Changing a nanobody against a dinitrogenase iron-molybdenum cofactor protein

The target was a dinitrogenase iron-molybdenum cofactor protein.

Target sequence: MVRIAFASEESRGLDSRVSSHFGRCRYYIFVDVEDGEVKKVEVKENPYFDSHIPGAVPQFIAGEGADVIIAGSMGPRAVDWFMRLGVKPVVGVTGRIRDILNDYLSGRLEVTEPRGYRRRPEGFWY

Starting nanobody, numbered sequentially rather than by an antibody scheme: QVQLVESGGGSVQAGGSLRLSCVASGDIRNIVQLGWFRQAPGKEREGVAALVKAFGTTYYADSVKGRFTVSLDNAKNTVYLQMNSLKPEDTALYYCAARKLTRSGGRLADAYIYWGQGTQVTVSA

In silico complex, binder last:
Amino acid sequence: MVRIAFASEESRGLDSRVSSHFGRCRYYIFVDVEDGEVKKVEVKENPYFDSHIPGAVPQFIAGEGADVIIAGSMGPRAVDWFMRLGVKPVVGVTGRIRDILNDYLSGRLEVTEPRGYRRRPEGFWY
Amino acid sequence: QVQLVESGGGSVQAGGSLRLSCVASGDIRNIVQLGWFRQAPGKEREGVAALVKAFGTTYYADSVKGRFTVSLDNAKNTVYLQMNSLKPEDTALYYCAARKLTRSGGRLADAYIYWGQGTQVTVSA
Repeated sequence: MVRIAFASEESRGLDSRVSSHFGRCRYYIFVDVEDGEVKKVEVKENPYFDSHIPGAVPQFIAGEGADVIIAGSMGPRAVDWFMRLGVKPVVGVTGRIRDILNDYLSGRLEVTEPRGYRRRPEGFWY
Repeated sequence: QVQLVESGGGSVQAGGSLRLSCVASGDIRNIVQLGWFRQAPGKEREGVAALVKAFGTTYYADSVKGRFTVSLDNAKNTVYLQMNSLKPEDTALYYCAARKLTRSGGRLADAYIYWGQGTQVTVSA
């Protein structure tokens, strides 16, 4: 089972759009994938929406058991926090969470090391 | 380990049809994507078609769109490639592939890909 967190301004589960920023979003959408299928979708409010405590959001996401955090952007300090906490950051994405999840599972998202994979515009898995 | 066994290859005249099958067995848990690749002699392996299990989303190479269809029978752990309107340039060794998401040390690692041995498709003019 893999647990994937998405930053979002919306509480509409997989129909929500990903937020442009990992930590200044209103909600996190947690998706559990097992045997290639979505088993669970949880919506949680960002407990630090109104505060700017360094490391608080990364520790919250890690504490929720996420393996991956997906957002439009995050700064290098946030990347460092996630990597230390064992959460893989994926950035540079826009659109609906359902579509982004499909791209992630199909290997269409590329992320550069050490901060993850870069997005691939088209193609098959690698 | 996952074992992938292709079948259904053969020779056909241009304009004909073939259906390839690939049966997955072994530790098939956490396969997230199944698909088909092909390699013609002297060329690099290229993706042909793929299916993502979570939503049933399919992808096709531009050269096969509208002619080939990938599908999955989950109950049989079998992925199919229906190939219609075949052309001589479709001649290749066709490989089944399965993509699993894996963990390393309690973290999500890179995807791991399993390959079949391939089945030959030959299309004559």

All structures and outcomes here are computed predictions about the interface, untested by experiment.

The first step was Phe55Gln in CDR2, where the phenylalanine ring lay against target Leu14, Val38, Arg98, Leu101 and Asn102. The change was predicted to be helpful, and this variant became the incumbent, the best design so far. Gln55 hydrogen-bonded to target Arg98 and Asn102, so the polar rim of this patch apparently could make up for lost ring packing. Elsewhere, binder Arg107 gained a hydrogen bond to the backbone of target Met83, while binder Asn30 lost one to target Asp35.

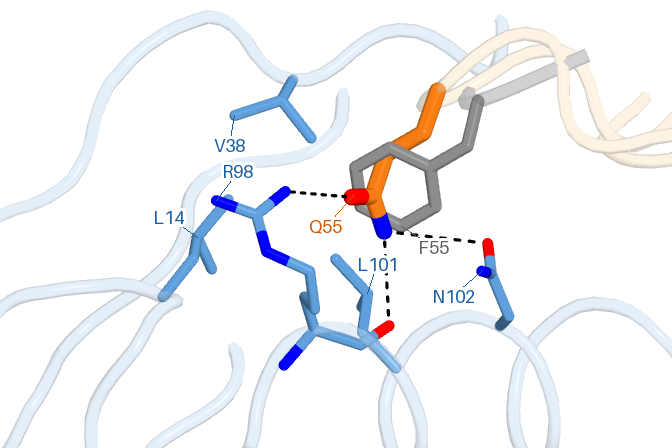
Phe55Gln, with the old side chain gray, the new one orange, and target Leu14, Val38, Arg98, Leu101 and Asn102 blue. Here and below, any dashes link polar atoms that lie close in one sampled model; the description keeps to bonds found in a majority of the models.

Arg29Ser shortened a CDR1 residue that only grazed target Asp35. It was predicted to be harmless but no real gain, so the incumbent stayed. Serine grazed the same aspartate, suggesting that this peripheral side chain mattered little.

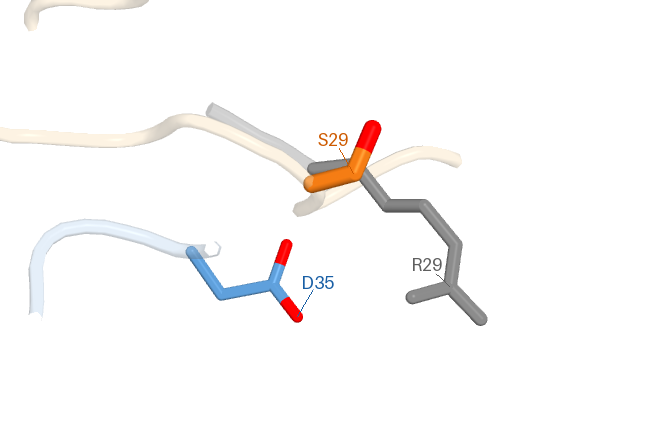
Arg29Ser beside target Asp35.

In CDR3, Arg103Tyr replaced an arginine that formed a salt bridge with target Asp67 and a hydrogen bond to the backbone of target Met1. This was predicted to be very harmful and was dropped. No reliable binding pose emerged, plausibly because a neutral tyrosine cannot pair with the aspartate's charge.

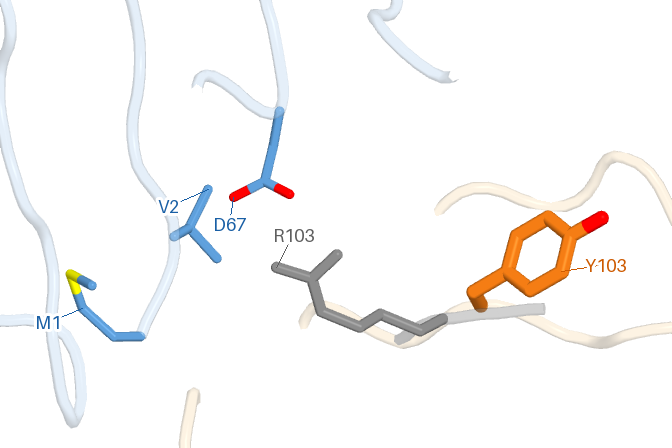
Arg103Tyr laid onto the earlier pose, with target Met1, Val2 and Asp67.

Next came Arg99Leu, also in CDR3. The arginine had rested against target Ser106 and Trp125 and donated a hydrogen bond to the backbone of target Leu105. Leucine was predicted to be severely harmful and was not kept. The complex became uncertain, perhaps because leucine has neither the reach nor a polar group to engage that backbone.

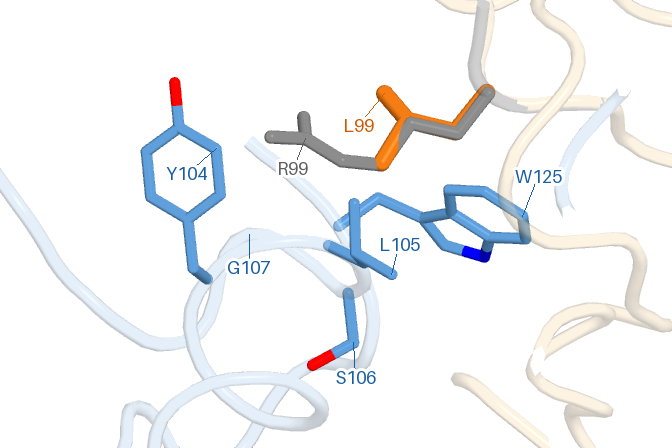
Arg99Leu laid onto the earlier pose, near target Leu105, Ser106 and Trp125.

Val52Ala trimmed a CDR2 valine that leaned on target Leu105. Small as it was, the change was predicted to be very harmful, and the incumbent stood. The nanobody could not be placed with confidence. Removing the valine's methyl groups may have left a gap beside the target helix or loosened the loop.

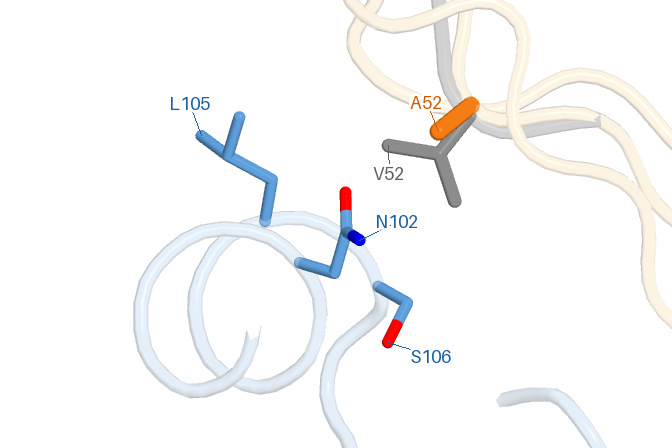
Val52Ala laid onto the earlier pose, with target Asn102, Leu105 and Ser106.

The following step combined Arg29Ser/Gln55Phe/Arg99Tyr/Ala109Gly. Binder Arg29 had brushed target Asp35, and Gln55 had hydrogen-bonded to target Arg98 and Asn102. In CDR3, Arg99 had engaged target Leu105, Ser106 and Trp125, while Ala109 had no lasting contact. Together the changes were predicted to be helpful, and all passed into a new incumbent.

The pose shifted. The restored Phe55 covered its original patch, and Tyr99 lay against target Ser106, Gly107 and Phe124 while hydrogen-bonding to the backbone of target Glu122. Binder Ser29 and Gly109 added no contacts, but Gln33 gained a hydrogen bond to target Arg108. Unlike leucine, tyrosine offers both a broad face and a polar tip, which may suit position 99, although no single change could be credited.

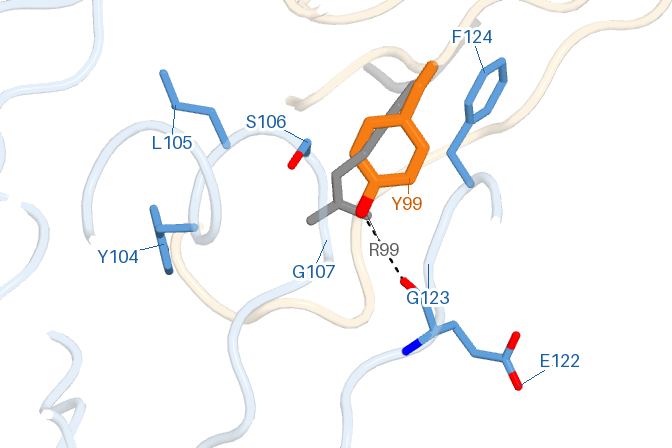
Arg99Tyr among target residues including Ser106, Gly107, Glu122 and Phe124.

Gln33Met altered a CDR1 glutamine that touched target Ser106 and Phe124 and hydrogen-bonded to target Arg108 and the Ser106 backbone. It was predicted to be strongly harmful and was discarded. No dependable pose remained. Methionine is similar in size but lacks the amide, which pointed to the hydrogen bonds as the important loss.

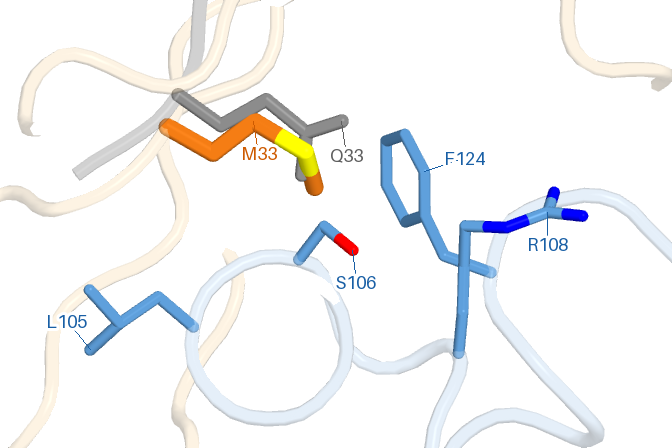
Gln33Met with target Leu105, Ser106, Arg108 and Phe124.

Val32Ile enlarged the neighboring CDR1 residue, which sat against target Gly36 and Leu105. The extra carbon was predicted to be very harmful, so valine stayed. The modelled arrangement was no longer trustworthy, suggesting a space too tight for even a conservative increase in size.

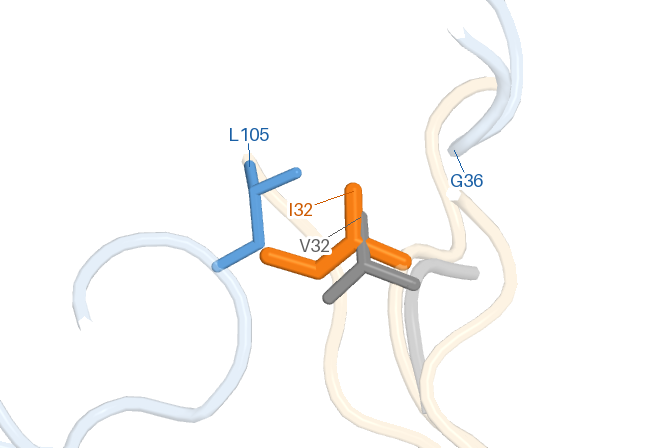
Val32Ile beside target Gly36 and Leu105.

Asn30Glu/Val32Leu/Ala54His/Tyr59Asn spanned CDR1 and CDR2. Binder Asn30 had hydrogen-bonded to target Asp35, Val32 had touched target Gly36 and Leu105, and Ala54 had paired backbone to backbone with that glycine. Binder Tyr59 had hydrogen-bonded to target Asn102 and rested on target Arg108 and Trp125. Predicted to be severely harmful, the set was rejected, and it gave no credible pose. Crowding around target Gly36, or a new negative charge near target Asp35, could have contributed, but the causes could not be separated.

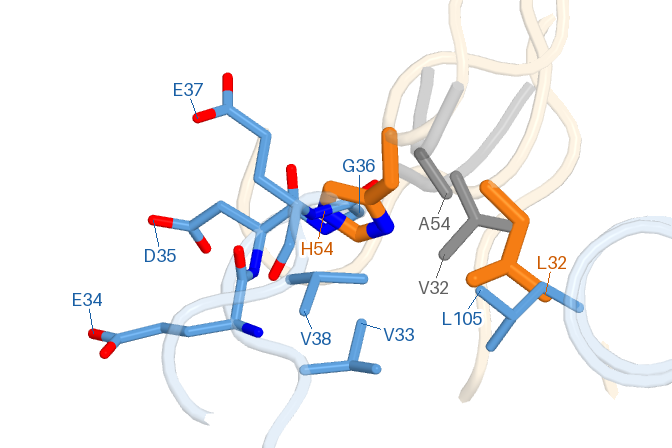
Ala54His and Val32Leu laid onto the earlier pose, near target Asp35, Gly36, Val38 and Leu105.

Another combination was Gly35Arg/Phe55Ser/Tyr99Asp/Ile113Val. Target Phe124 had been grazed by Gly35 of CDR1 and contacted more fully by Tyr99 and Ile113 of CDR3, while binder Phe55 covered the patch around target Val38. This too was predicted to be very harmful, leaving the incumbent in place. The binding mode was unresolved. Removing aromatic rings while putting charges near a target phenylalanine probably suited these nonpolar surfaces poorly.

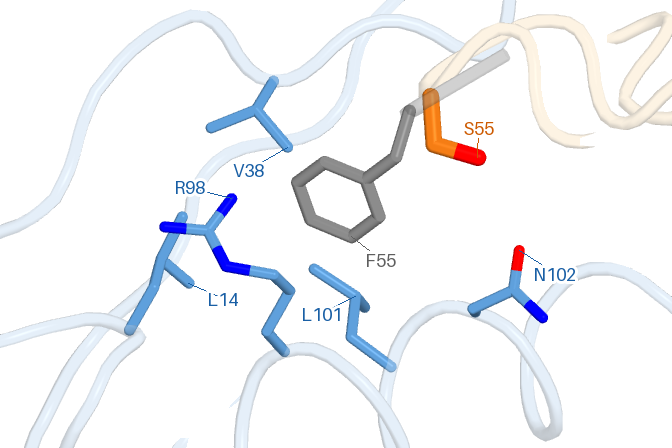
Phe55Ser laid onto the earlier pose, near target Leu14, Val38 and Leu101.

Ala111Pro changed a CDR3 residue with no persistent target contact. Proline was predicted to be helpful and joined the incumbent. It made no steady contact either, yet binder Leu101 now settled against target Val2, and binder Leu108 against target Asp67. Because proline restricts the backbone, it may have held the loop in a shape that presented these leucines.

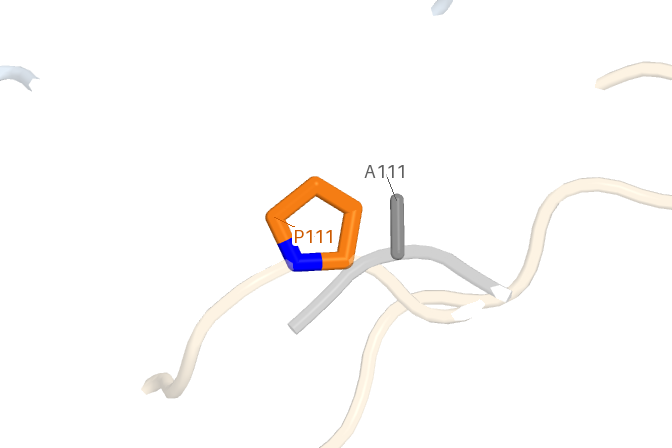
Ala111Pro, with no target residue close enough to be drawn.

Arg103Tyr was then tried on this new incumbent, where the arginine still held target Asp67 and the backbone of target Met1. It was predicted to be harmful and was set aside. This time a pose survived, but tyrosine only skimmed target Met1 and Val2. A loss in both backgrounds supported a role for the arginine's charge and hydrogen bonding.

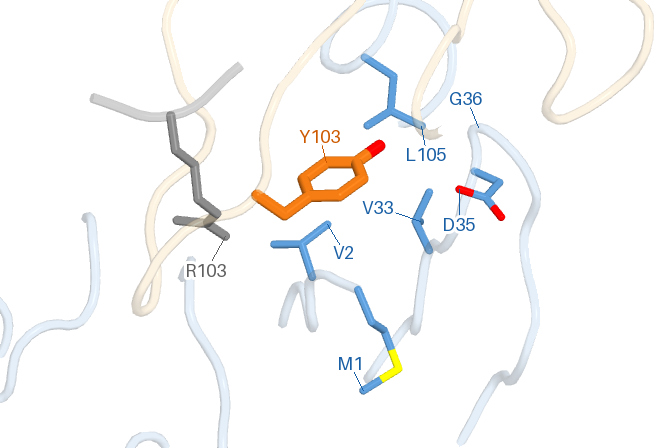
Arg103Tyr with the old binder laid onto the new pose, near target Met1 and Val2.

Ile31Leu/Val52Asn/Ala54Gly/Arg107Ser involved all three CDRs. Binder Ile31 had lightly touched target Asp35 and Gly36, and Val52 by now only brushed target Asn102 and Ser106. Binder Ala54 had its backbone bond to target Gly36, while Arg107 bonded to the backbone of target Met83 and lay on target Gly86. The combination was predicted to be strongly harmful and went no further. With no reliable pose, the cause stayed open, though a more flexible CDR2 and the missing arginine were both candidates.

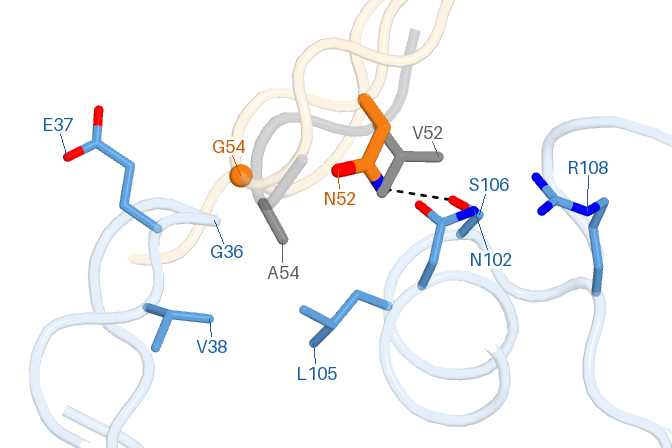
Val52Asn and Ala54Gly near target Gly36, Asn102, Leu105 and Ser106.

Gln33Tyr/Phe55Leu/Tyr99Asp/Leu108Phe followed. Binder Gln33 had hydrogen-bonded to the backbone of target Ser106, and Tyr99 had lain along target Leu105 to Gly107. Binder Phe55 had covered the patch around target Val38, and Leu108 had met target Val2 and Asp67. These changes were predicted to be very harmful, and none was retained. No convincing complex formed. Both sets containing Tyr99Asp had fared badly, but neither isolated it.

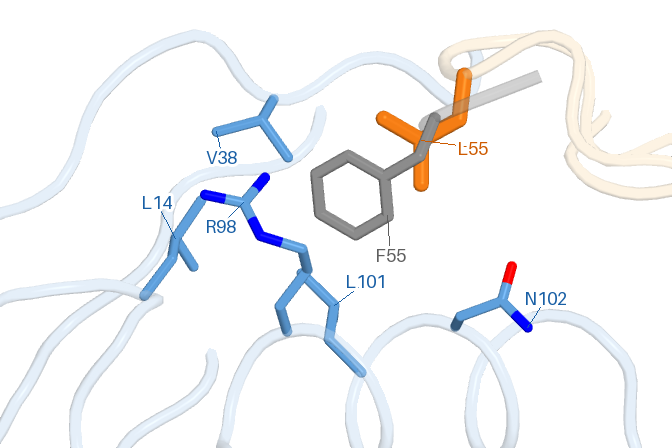
Phe55Leu laid onto the earlier pose, near target Leu14, Val38, Arg98 and Leu101.

Leu108Gln, on its own, put an amide where the CDR3 leucine met target Val2 and Asp67. The swap was predicted to be severely harmful, so leucine remained. The nanobody's placement became doubtful, possibly because a polar group is costly to bury against a valine.

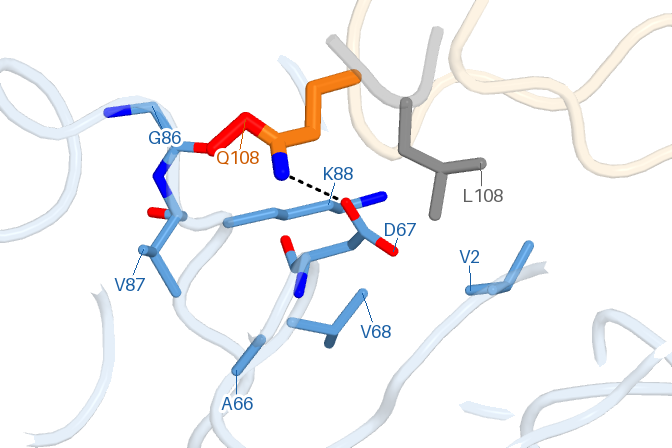
Leu108Gln near target Val2, Asp67, Val68 and Gly86.

In Ser29Ile/Ala54Ile/Phe55Tyr/Leu101Ile, the serine had grazed target Asp35 and the alanine had bonded to the backbone of target Gly36. The phenylalanine had covered target Leu14, Val38, Arg98 and Leu101, and the binder's own Leu101 had touched target Val2. The set was predicted to be very harmful, and the incumbent held. No clear pose was found. A branched residue at 54 and an added hydroxyl at 55 may have crowded CDR2, though neither was tested alone.

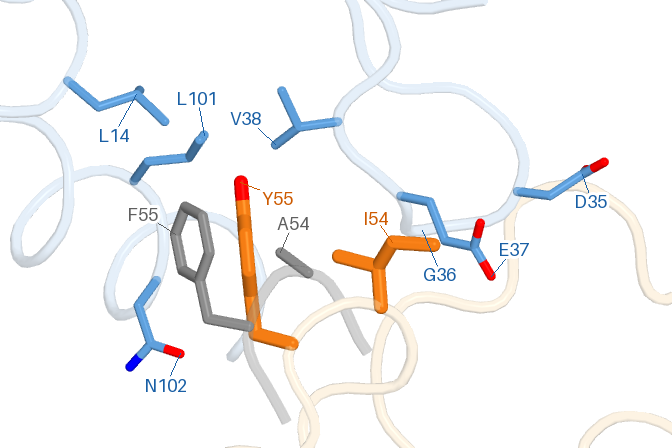
Phe55Tyr and Ala54Ile laid onto the earlier pose, near target Leu14, Gly36, Val38 and Leu101.

Ala54Met lengthened the CDR2 residue whose backbone paired with target Gly36. It was predicted to be strongly harmful and was not adopted. Methionine kept the backbone bond and reached target Val33, Gly36, Glu37, Val38, Leu101 and Leu105. However, binder Lys53 lost its packing against target Gly36, and binder Phe55 lost touch with target Leu101. The larger side chain seemingly gained its contacts at its neighbors' expense.

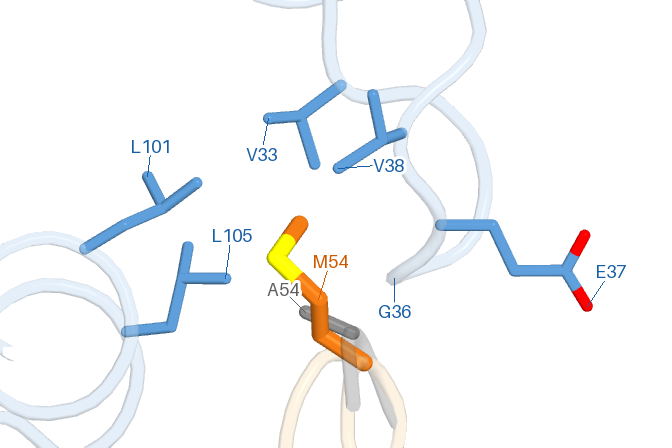
Ala54Met with target Val33, Gly36, Glu37, Val38, Leu101 and Leu105.

The best design overall was therefore the incumbent formed by Ala111Pro. It differed from the start by Arg29Ser/Arg99Tyr/Ala109Gly/Ala111Pro and was predicted to be far better, with a confidently modelled interface.

Final sequence: QVQLVESGGGSVQAGGSLRLSCVASGDISNIVQLGWFRQAPGKEREGVAALVKAFGTTYYADSVKGRFTVSLDNAKNTVYLQMNSLKPEDTALYYCAAYKLTRSGGRLGDPYIYWGQGTQVTVSA

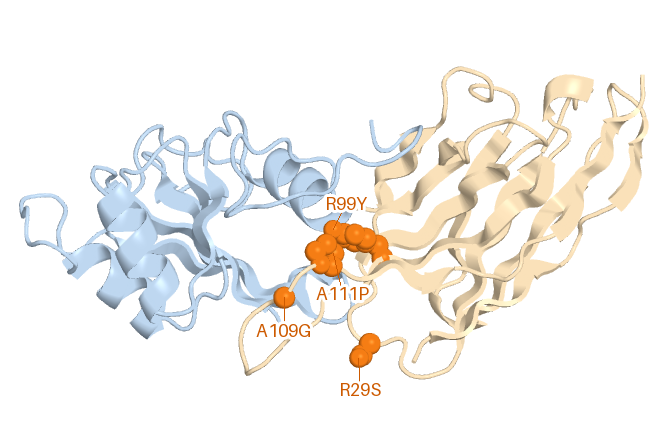
The whole final complex, with the target pale blue, the binder pale orange and the side chains that differ from the start as orange spheres.

Against this target, the predictions favored a close fit around target Gly36 and Leu105, with valines at binder positions 32 and 52 and a small alanine at 54. They favored an amide at binder 33 for the backbone of target Ser106, and tyrosine or arginine at 99, both able to pack and hydrogen-bond. Binder position 55 accepted phenylalanine for packing or glutamine for polar bonds, with glutamine ahead in the only direct comparison. In CDR3, the preferred arrangement had Arg103 facing target Asp67, nonpolar Leu108 against target Val2, and Pro111 probably shaping the loop. Binder Asn30, Phe37, Lys53, Thr57, Tyr59, Leu101 and Arg107 also made contacts but were never changed alone. The changes to avoid, by these predictions, were added bulk at 32 or 54, a smaller residue at 52, a purely nonpolar one at 33 or 99, loss of the charge at 103, and a polar side chain at 108.